# Swapping side chains in an antibody Fv against a gamma-butyrobetaine hydroxylase-like domain

The target is a gamma-butyrobetaine hydroxylase-like N-terminal domain-containing protein from Planctomycetota.

Target sequence: MAGELKPLSLKRVGDGLQVQWSDGVTTVTPWRTLRKNCPCASCTEERAKPPDPFRVLSPQEVAAGAPQPVAMQPVGHYAYKITWNDGHDTGIYPVERLRQLGEESK

Starting Fv, numbered sequentially along each chain: VH: QVQLVQSGAEVKKPGASVKVSCKAFGYNFLNYLIHWVRQAPGQGLEWVGWILPSVGLTNYAQKFQGRVTMTRDTSISTAYMELSRLRSDDTAVYYCARPDDDDLRFRNFVYWGQGTMVTVSS VL: DIQMTQSPSSVSASVGDRVTIACRASQSIDNYLNWYQQRPGKAPQLLIYAASNLESGVPSRFSGSGSGTDFTLTINSLQPEDFATYYCQQTFSTPFTFGGGTKLEIK

Backbone model:
């Protein structure tokens, strides 16, 4: 059978997520890319809105600074929930999505 | 060089509260969860919860929900755990711990405080 | 909550012996299993993470195996400094529960 794509490691490297994959590929995805592409409902809704040039940072964004993860928790055997330093913890990233974002990051 | 230094031993009566501190050194306090784990004399380890220092978000084991409050002071890189309505079975050493950077999934508690003995005696 | 059952609760062994400690989870935790050593009067110290990965600075006589629900810590060629209590811990889901511990006494 074709092997399932699995992350063998998920490490903080510089300003991004390094993933070593079971197929021998290594990806590095910037934290800001992962945070910007959070798949939760509220983040998806926010991305669909027109840009607001007068947007003011929330108190959490000011307190947190640049996006940094504080944890990655498995959801079943197919996804990970990322808890961010701004307290956001509602994004569940499928393994395949982590690979896609890593491949799209250059 | 990462180090967690905890407050000294406490003796309390049942019904009182205790607040244990955990001062962090050698890393960016805002970017790592602080976990709290306790150990009653002669017993095993019990996870109490965690705090995210940057924004104060917490997650408590259900057993402690309603009695534990975790806070922090980011200006002095210090986390706190307060346990209220103390009972004799809250007598334990309380540890703070920080995860490793190596793999974000596994919550490798690599850095531990020295522990704080809290004795609750009637 | 995921219960972690550790056995035996204590073991007595001689220097040079091989010791095996078991840990069982009440549900599958994949490889989200850590092992800690705790010497008397000290904080716990990480030995093994992700079931089988040896933490930096830990002697190679320690090894871990297993996945799913059944896990084993093995100490080959027991040394006097291995006198301690050993705990497994699952990190699959909160609360991050520990096993009850195994006290290793050196004869």
């Amino acid at each position: 059978m074709a092997g399932e794509l699995k992350p063998l490691s998920l490490k903080r490297v510089g300003d991004g997520l390094q993933v070593q994959w079971s197929d021998g590929v290594t990806t590095v995805t910037p934290w800001r890319t992962l945070r910007k592409n959070c798949p939760c409902a509220s983040c998806t809704e926010e991305r669909a809105k027109p840009p607001d040039p007068f947007r003011v940072l929330s108190p959490q964004e000011v307190a947190a600074g640049a996006p940094q993860p504080v944890a990655m928790q498995p959801v079943g055997h197919y996804a990970y929930k990322i808890t961010w330093n701004d307290g956001h913890d509602t994004g569940i990233y499928p393994v395949e999505r982590l690979r896609q974002l890593g491949e799209e990051s250059k | 060089q990462v180090q967690l230094v905890q407050s000294g031993a406490e003796v309390k009566k049942p019904g009182a509260s205790v607040k244990v501190s955990c001062k962090a050194f050698g890393y960016n306090f805002l970017n790592y969860l602080i976990h709290w784990v306790r150990q009653a004399p002669g017993q095993g380890l019990e996870w109490v919860g965690w705090i995210l220092p940057s924004v104060g978000l917490t997650n408590y084991a259900q057993k402690f929900q309603g009695r534990v409050t975790m806070t922090r002071d980011t200006s002095i890189s210090t986390a706190y755990m307060e346990l209220s309505r103390l009972r004799s079975d809250d007598t334990a050493v309380y540890y703070c711990a920080r995860p490793d950077d190596d793999d974000l999934r596994f919550r490798n508690f690599v850095y531990w405080g020295q522990g704080t003995m809290v004795t609750v005696s009637s | 909550d995921i219960q972690m059952t550790q056995s035996p609760s204590s073991v007595s062994a001689s220097v040079g012996d091989r010791v095996t400690i078991a840990c069982r989870a009440s549900q599958s935790i994949d490889n989200y299993l850590n092992w800690y050593q705790q010497r008397p009067g000290k904080a716990p110290q990480l030995l093994i993470y992700a079931a089988s990965n040896l933490e930096s600075g830990v002697p190679s006589r320690f090894s871990g195996s297993g996945s799913g629900t059944d896990f084993t810590l093995t100490i080959n060629s027991l040394q006097p400094e291995d006198f301690a209590t050993y705990y497994c811990q699952q990190t699959f889901s909160t609360p991050f529960t520990f096993g009850g511990g195994t006290k290793l006494e050196i004869k």

All structures and effects on binding described here are computed predictions, not laboratory measurements.

## Round 1: heavy L104I

Heavy Leu104, in CDR-H3, rests against the target's Trp31, Pro69 and Met72 and makes backbone hydrogen bonds with its Leu10 and Met72. L104I is predicted to render the binder about as potent as the parent sequence, here the starting design.

Isoleucine loses the Trp31 contact and the Met72 hydrogen bond but keeps the rest, suggesting that a differently branched hydrocarbon can serve here. Leucine stays.

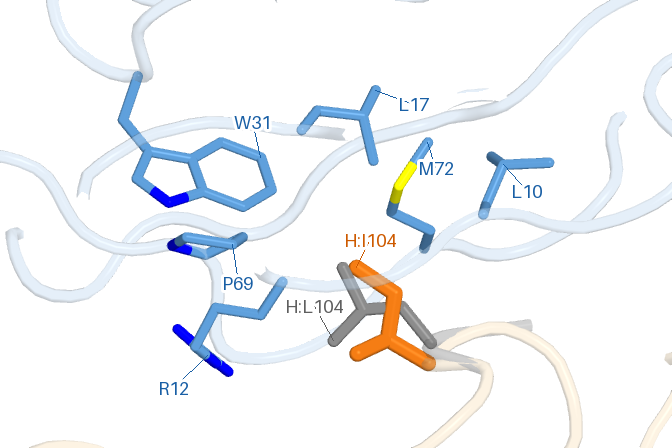
Heavy L104I, with the old side chain gray, the new one orange and target residues, including Trp31, Pro69 and Met72, blue. Dashes in these pictures mark polar contacts in a single prediction; a bond that most other predictions lack is treated as absent in the text.

## Round 2: heavy N31H

Heavy Asn31, in CDR-H1, lies against target Gln68. Against the parent sequence, N31H is predicted to leave binding essentially unchanged.

Histidine meets the same glutamine, so its larger polar side chain appears to add nothing useful. The swap is not kept.

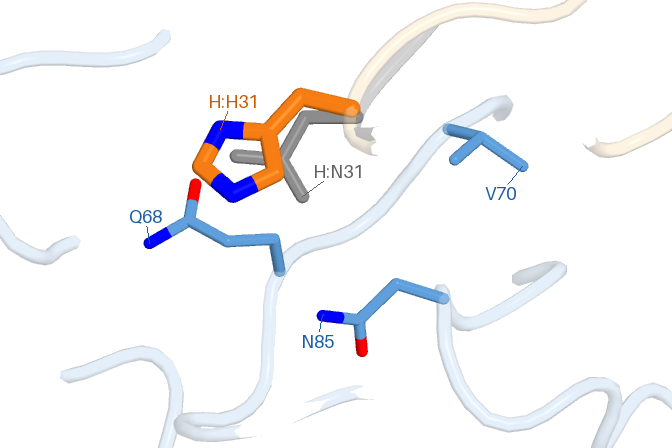
Heavy N31H with target Gln68, Val70 and Asn85.

## Round 3: heavy R107L

Heavy Arg107, in CDR-H3, contacts target Gln73. In the modelled complex, the R107L variant binds about as favorably as the parent sequence.

The shorter, uncharged leucine finds no lasting partner on the target, which suggests that the Gln73 contact contributes little. Arginine remains.

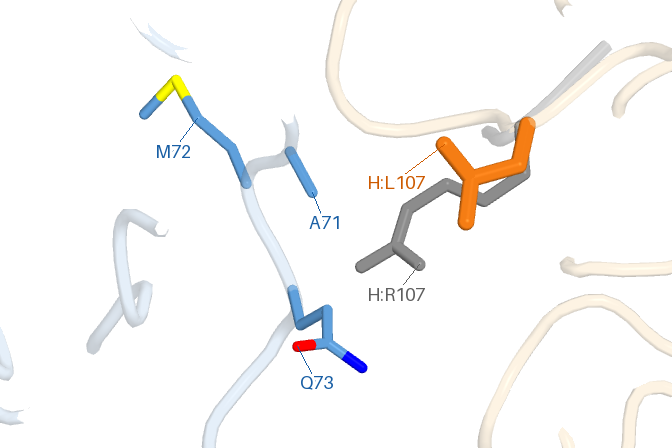
Heavy R107L with target Ala71, Met72 and Gln73.

## Round 4: light F92W

Light Phe92, in CDR-L3, sits against target Pro74. With F92W, the binder is expected to hold the target more firmly than the parent sequence does.

Tryptophan meets the same proline. Proline rings pair well with aromatic faces, and the broader indole probably covers this one more fully. F92W joins the parent sequence.

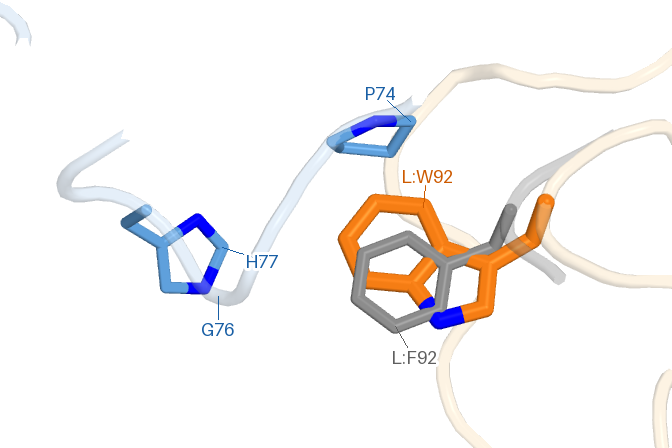
Light F92W with target Pro74, Gly76 and His77.

## Round 5: light Y32V

Light Tyr32, in CDR-L1, also leans on target Pro74. By prediction, Y32V renders the binder less potent at binding the target than the parent sequence.

Valine makes no persistent contact with the target. It is hydrophobic but apparently too short to replace an aromatic ring beside the proline, and tyrosine is retained.

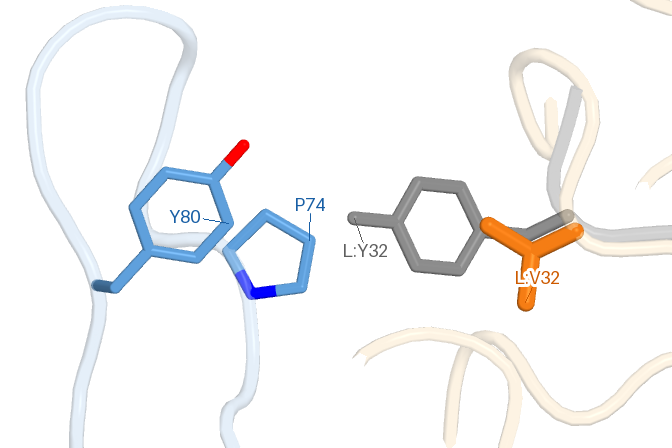
Light Y32V with target Pro74 and Tyr80.

## Round 6: heavy D101N

Heavy Asp101, in CDR-H3, forms a salt bridge with target Arg12. Against the parent sequence, D101N is predicted to leave binding much the same.

The neutral asparagine only grazes target Arg12, Pro69 and Val70, while heavy Arg107 gains a hydrogen bond to target Gln73. The salt bridge may be worth little, or the new bond may offset its loss. Aspartate stays.

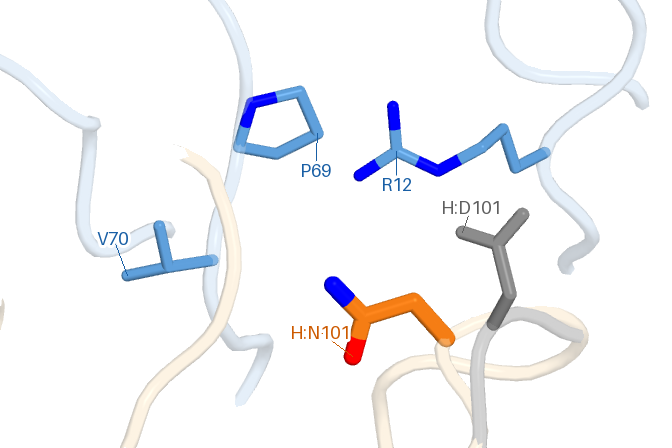
Heavy D101N with target Arg12, Pro69 and Val70.

## Round 7: light D30F

Light Asp30, in CDR-L1, just brushes target His77. In the computed complex, the D30F variant binds less favorably than the parent sequence.

Phenylalanine does settle against His77, but heavy Leu104 loses touch with target Pro69. The bulky ring may shift how the Fv sits, although these contacts do not establish the cause. The swap is dropped.

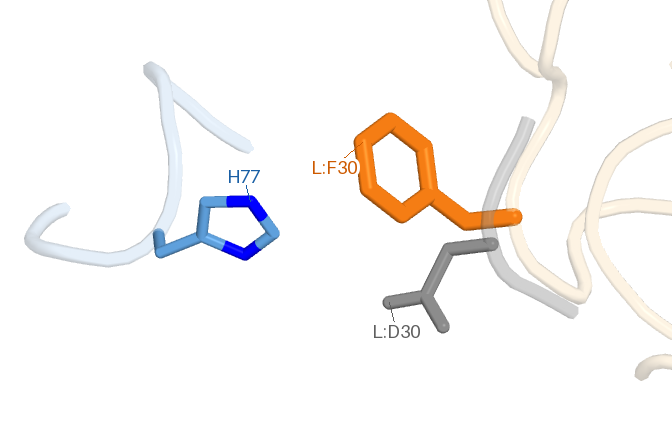
Light D30F with target His77.

## Round 8: heavy D103S

Heavy Asp103, in CDR-H3, touches target Leu10 and hydrogen-bonds to its backbone. With D103S, the binder is expected to hold the target less firmly than the parent sequence does.

Serine scarcely reaches Leu10. Elsewhere, heavy Asp101 and Leu104 gain contacts with target Arg12, and light Tyr32 hydrogen-bonds to target Tyr80. These seem not to make up for a carboxylate that reaches the target strand's backbone, and aspartate is kept.

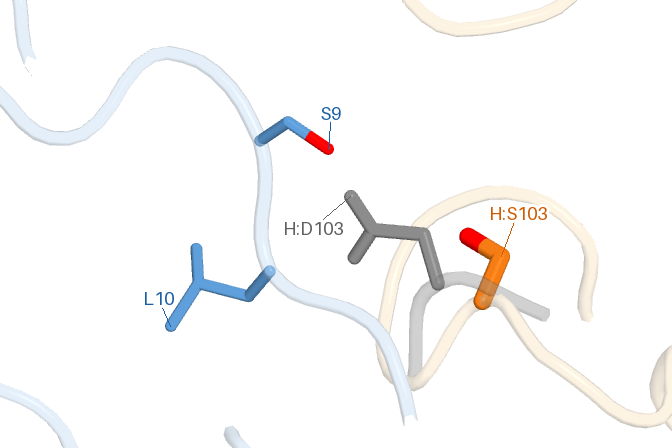
Heavy D103S with target Ser9 and Leu10.

## Round 9: heavy D103L

The same heavy Asp103, bonded to the backbone of target Leu10, now becomes leucine. D103L is predicted to render the binder far less potent than the parent sequence.

Leucine's side chain cannot hydrogen-bond and lies against target Pro69 and Val70 instead. Heavy Leu104 trades target Pro69 for Leu10, heavy Arg105 leaves Leu10, and heavy Asn31 loses a hydrogen bond to target Asn85. A lost polar anchor combined with a rearranged loop could explain the large penalty. The swap is discarded.

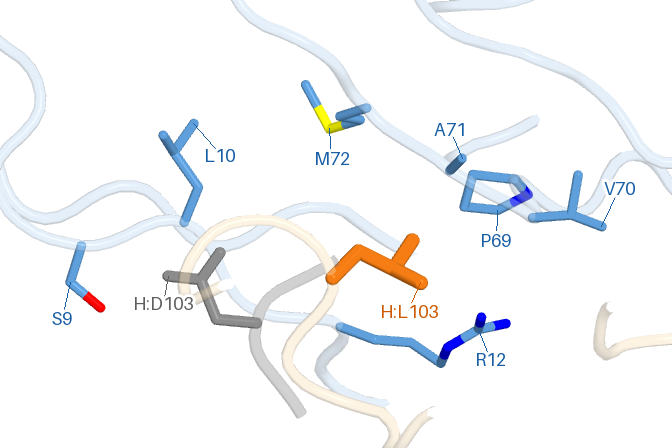
Heavy D103L with target Leu10, Pro69, Val70 and their neighbors.

## Round 10: heavy L104F

In the current parent sequence, heavy Leu104 nestles among target Trp31, Pro69, Ala71 and Met72. In the modelled complex, the L104F variant binds about as favorably as that parent.

Phenylalanine exchanges the Ala71 contact for one with target Arg12. Heavy Arg105 and Arg107 gain hydrogen bonds to the target's Pro7 backbone and Gln73, respectively, while heavy Asn31 loses its bond to target Asn85. This hydrophobic patch seems to accept extra bulk without rewarding it. Leucine stays.

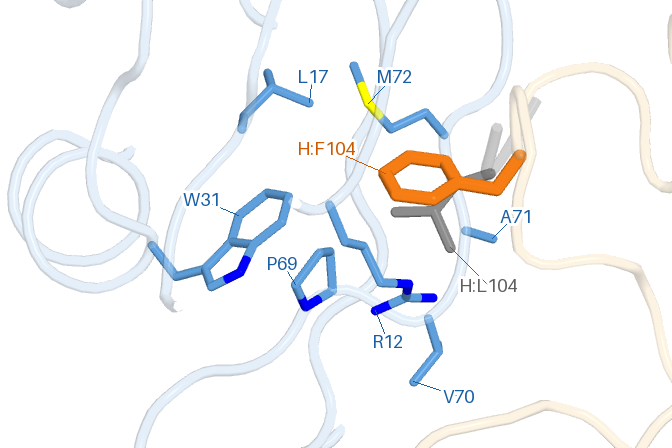
Heavy L104F with target residues including Arg12, Trp31, Pro69 and Met72.

## Round 11: heavy L104E

Glutamate now replaces heavy Leu104 beside target Trp31, Pro69, Ala71 and Met72. With L104E, the binder is expected to hold the target less firmly than the parent sequence does.

Glutamate rests against target Leu10 and Met72, giving up the other contacts. Since isoleucine and phenylalanine are tolerated, the likely problem is the cost of drawing a charge out of water into nonpolar surroundings. The swap is not kept.

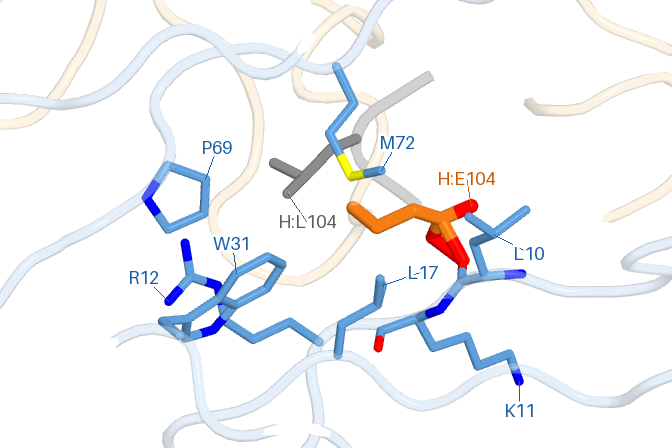
Heavy L104E with target residues including Leu10, Trp31, Pro69 and Met72.

## Round 12: heavy L57K

Heavy Leu57, in CDR-H2, lies against Gly87 in a target loop. Against the parent sequence, L57K is predicted to make the Fv a better binder.

Lysine hydrogen-bonds to the Gly87 backbone and forms a salt bridge with target Asp89. Its long, positively charged side chain probably suits this acidic loop better than a hydrocarbon does, even though heavy Leu104 loses contact with target Pro69. L57K is carried forward alongside light F92W.

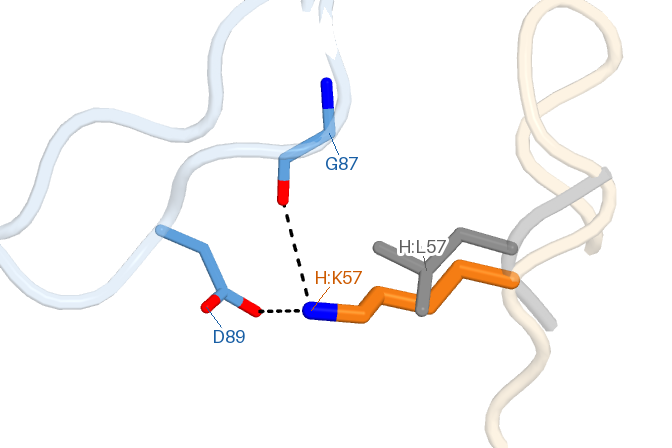
Heavy L57K with target Gly87 and Asp89.

## Round 13: heavy L104E

With heavy Lys57 in place, heavy Leu104 touches target Trp31 and Met72 and makes backbone hydrogen bonds with target Leu10 and Met72. In the computed complex, the L104E variant binds less favorably than this parent sequence.

Glutamate only skims target Ser9 and Leu10. Heavy Phe106 gains contact with target Pro69, Val70 and Ala71, but heavy Asp101 loses its salt bridge and heavy Arg105 lets go of target Leu8 and Leu10. The charge again appears ill suited to the patch, here unsettling the surrounding loop. Leucine remains.

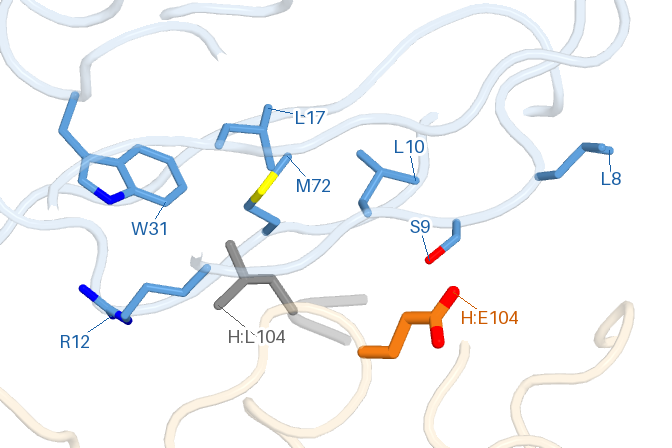
Heavy L104E with target residues including Ser9, Leu10, Trp31 and Met72.

## Round 14: heavy R105M

Heavy Arg105, in CDR-H3, touches target Leu10 and Tyr80 and hydrogen-bonds to Tyr80 and the backbone of target Leu8. With R105M, the binder is expected to hold the target more firmly than the parent sequence does.

Methionine lies along target Leu8, Ser9 and Leu10. Heavy Asn31 and Asp102 gain hydrogen bonds from their backbones to target Arg12, and heavy Lys57 settles against target Gly87. Meanwhile, heavy Asp101 loses its salt bridge and heavy Asp103 its bond to target Leu10. A flexible, nonpolar side chain may fit this strand better, though the gain could also come from the wider rearrangement. R105M enters the parent sequence.

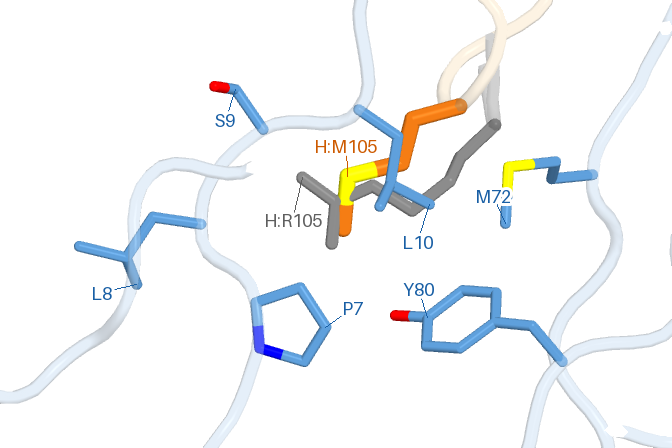
Heavy R105M with target residues including Leu8, Ser9, Leu10 and Tyr80.

## Round 15: heavy S54T

Heavy Ser54, in CDR-H2, hydrogen-bonds to the backbone of target Asn85. S54T is predicted to render the binder about as potent as the parent sequence.

Threonine offers a hydroxyl too and makes the same bond, while its extra methyl group seems to matter little. Serine stays.

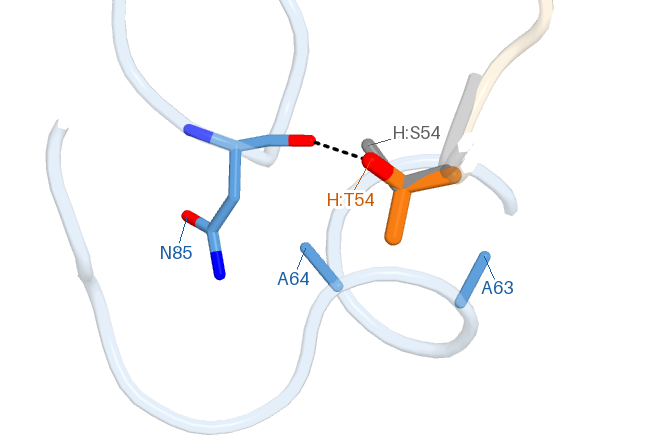
Heavy S54T with target Ala63, Ala64 and Asn85.

## Round 16: heavy D102N

Heavy Asp102, in CDR-H3, shares a main-chain hydrogen bond with target Arg12. Against the parent sequence, D102N is predicted to leave binding roughly unchanged.

Asparagine preserves the bond. Because only backbone atoms take part, the side chain's charge is probably dispensable. The swap is not adopted.

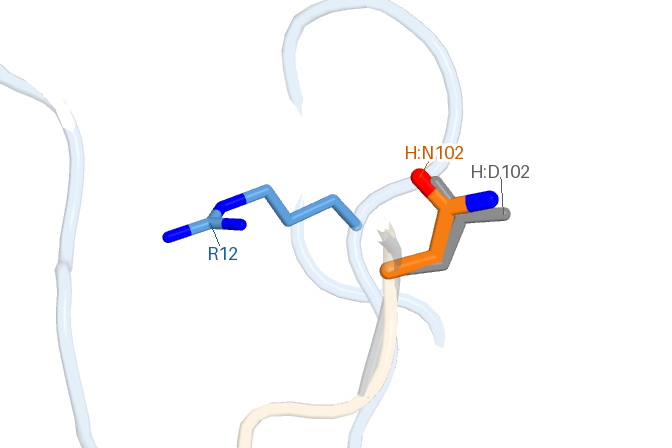
Heavy D102N with target Arg12.

## The final design and what this target wants

The best design combines light F92W with heavy L57K+R105M and is predicted to bind far better than the starting Fv.

Final sequence: VH: QVQLVQSGAEVKKPGASVKVSCKAFGYNFLNYLIHWVRQAPGQGLEWVGWILPSVGKTNYAQKFQGRVTMTRDTSISTAYMELSRLRSDDTAVYYCARPDDDDLMFRNFVYWGQGTMVTVSS VL: DIQMTQSPSSVSASVGDRVTIACRASQSIDNYLNWYQQRPGKAPQLLIYAASNLESGVPSRFSGSGSGTDFTLTINSLQPEDFATYYCQQTWSTPFTFGGGTKLEIK

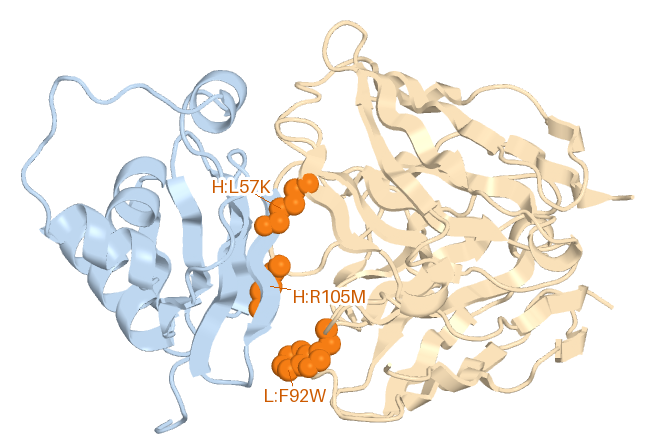
The whole final complex, with the target pale blue, the binder pale orange and the side chains that differ from the start as orange spheres.

The predictions favor a CDR-H3 that pairs its backbone with the target's Leu10, Arg12 and Met72 and presents nonpolar side chains. Heavy 104 needs a hydrophobic residue for the patch around target Trp31, Pro69 and Met72: leucine, isoleucine and phenylalanine all serve. At heavy 105, methionine is preferred to arginine. Aspartate is the best residue tried at heavy 103, although its hydrogen bond is absent from the final complex and the position is not retested there.

Beyond that loop, the predictions favor lysine at heavy 57 facing target Asp89, and large aromatics around target Pro74, with tyrosine at light 32 and tryptophan at light 92. Serine and threonine work alike at heavy 54, and the swaps tried at heavy 31, 101, 102 and 107 make little predicted difference.

The choices to avoid, by these predictions, are glutamate at heavy 104, serine or especially leucine at heavy 103, a short side chain such as valine at light 32, and phenylalanine at light 30.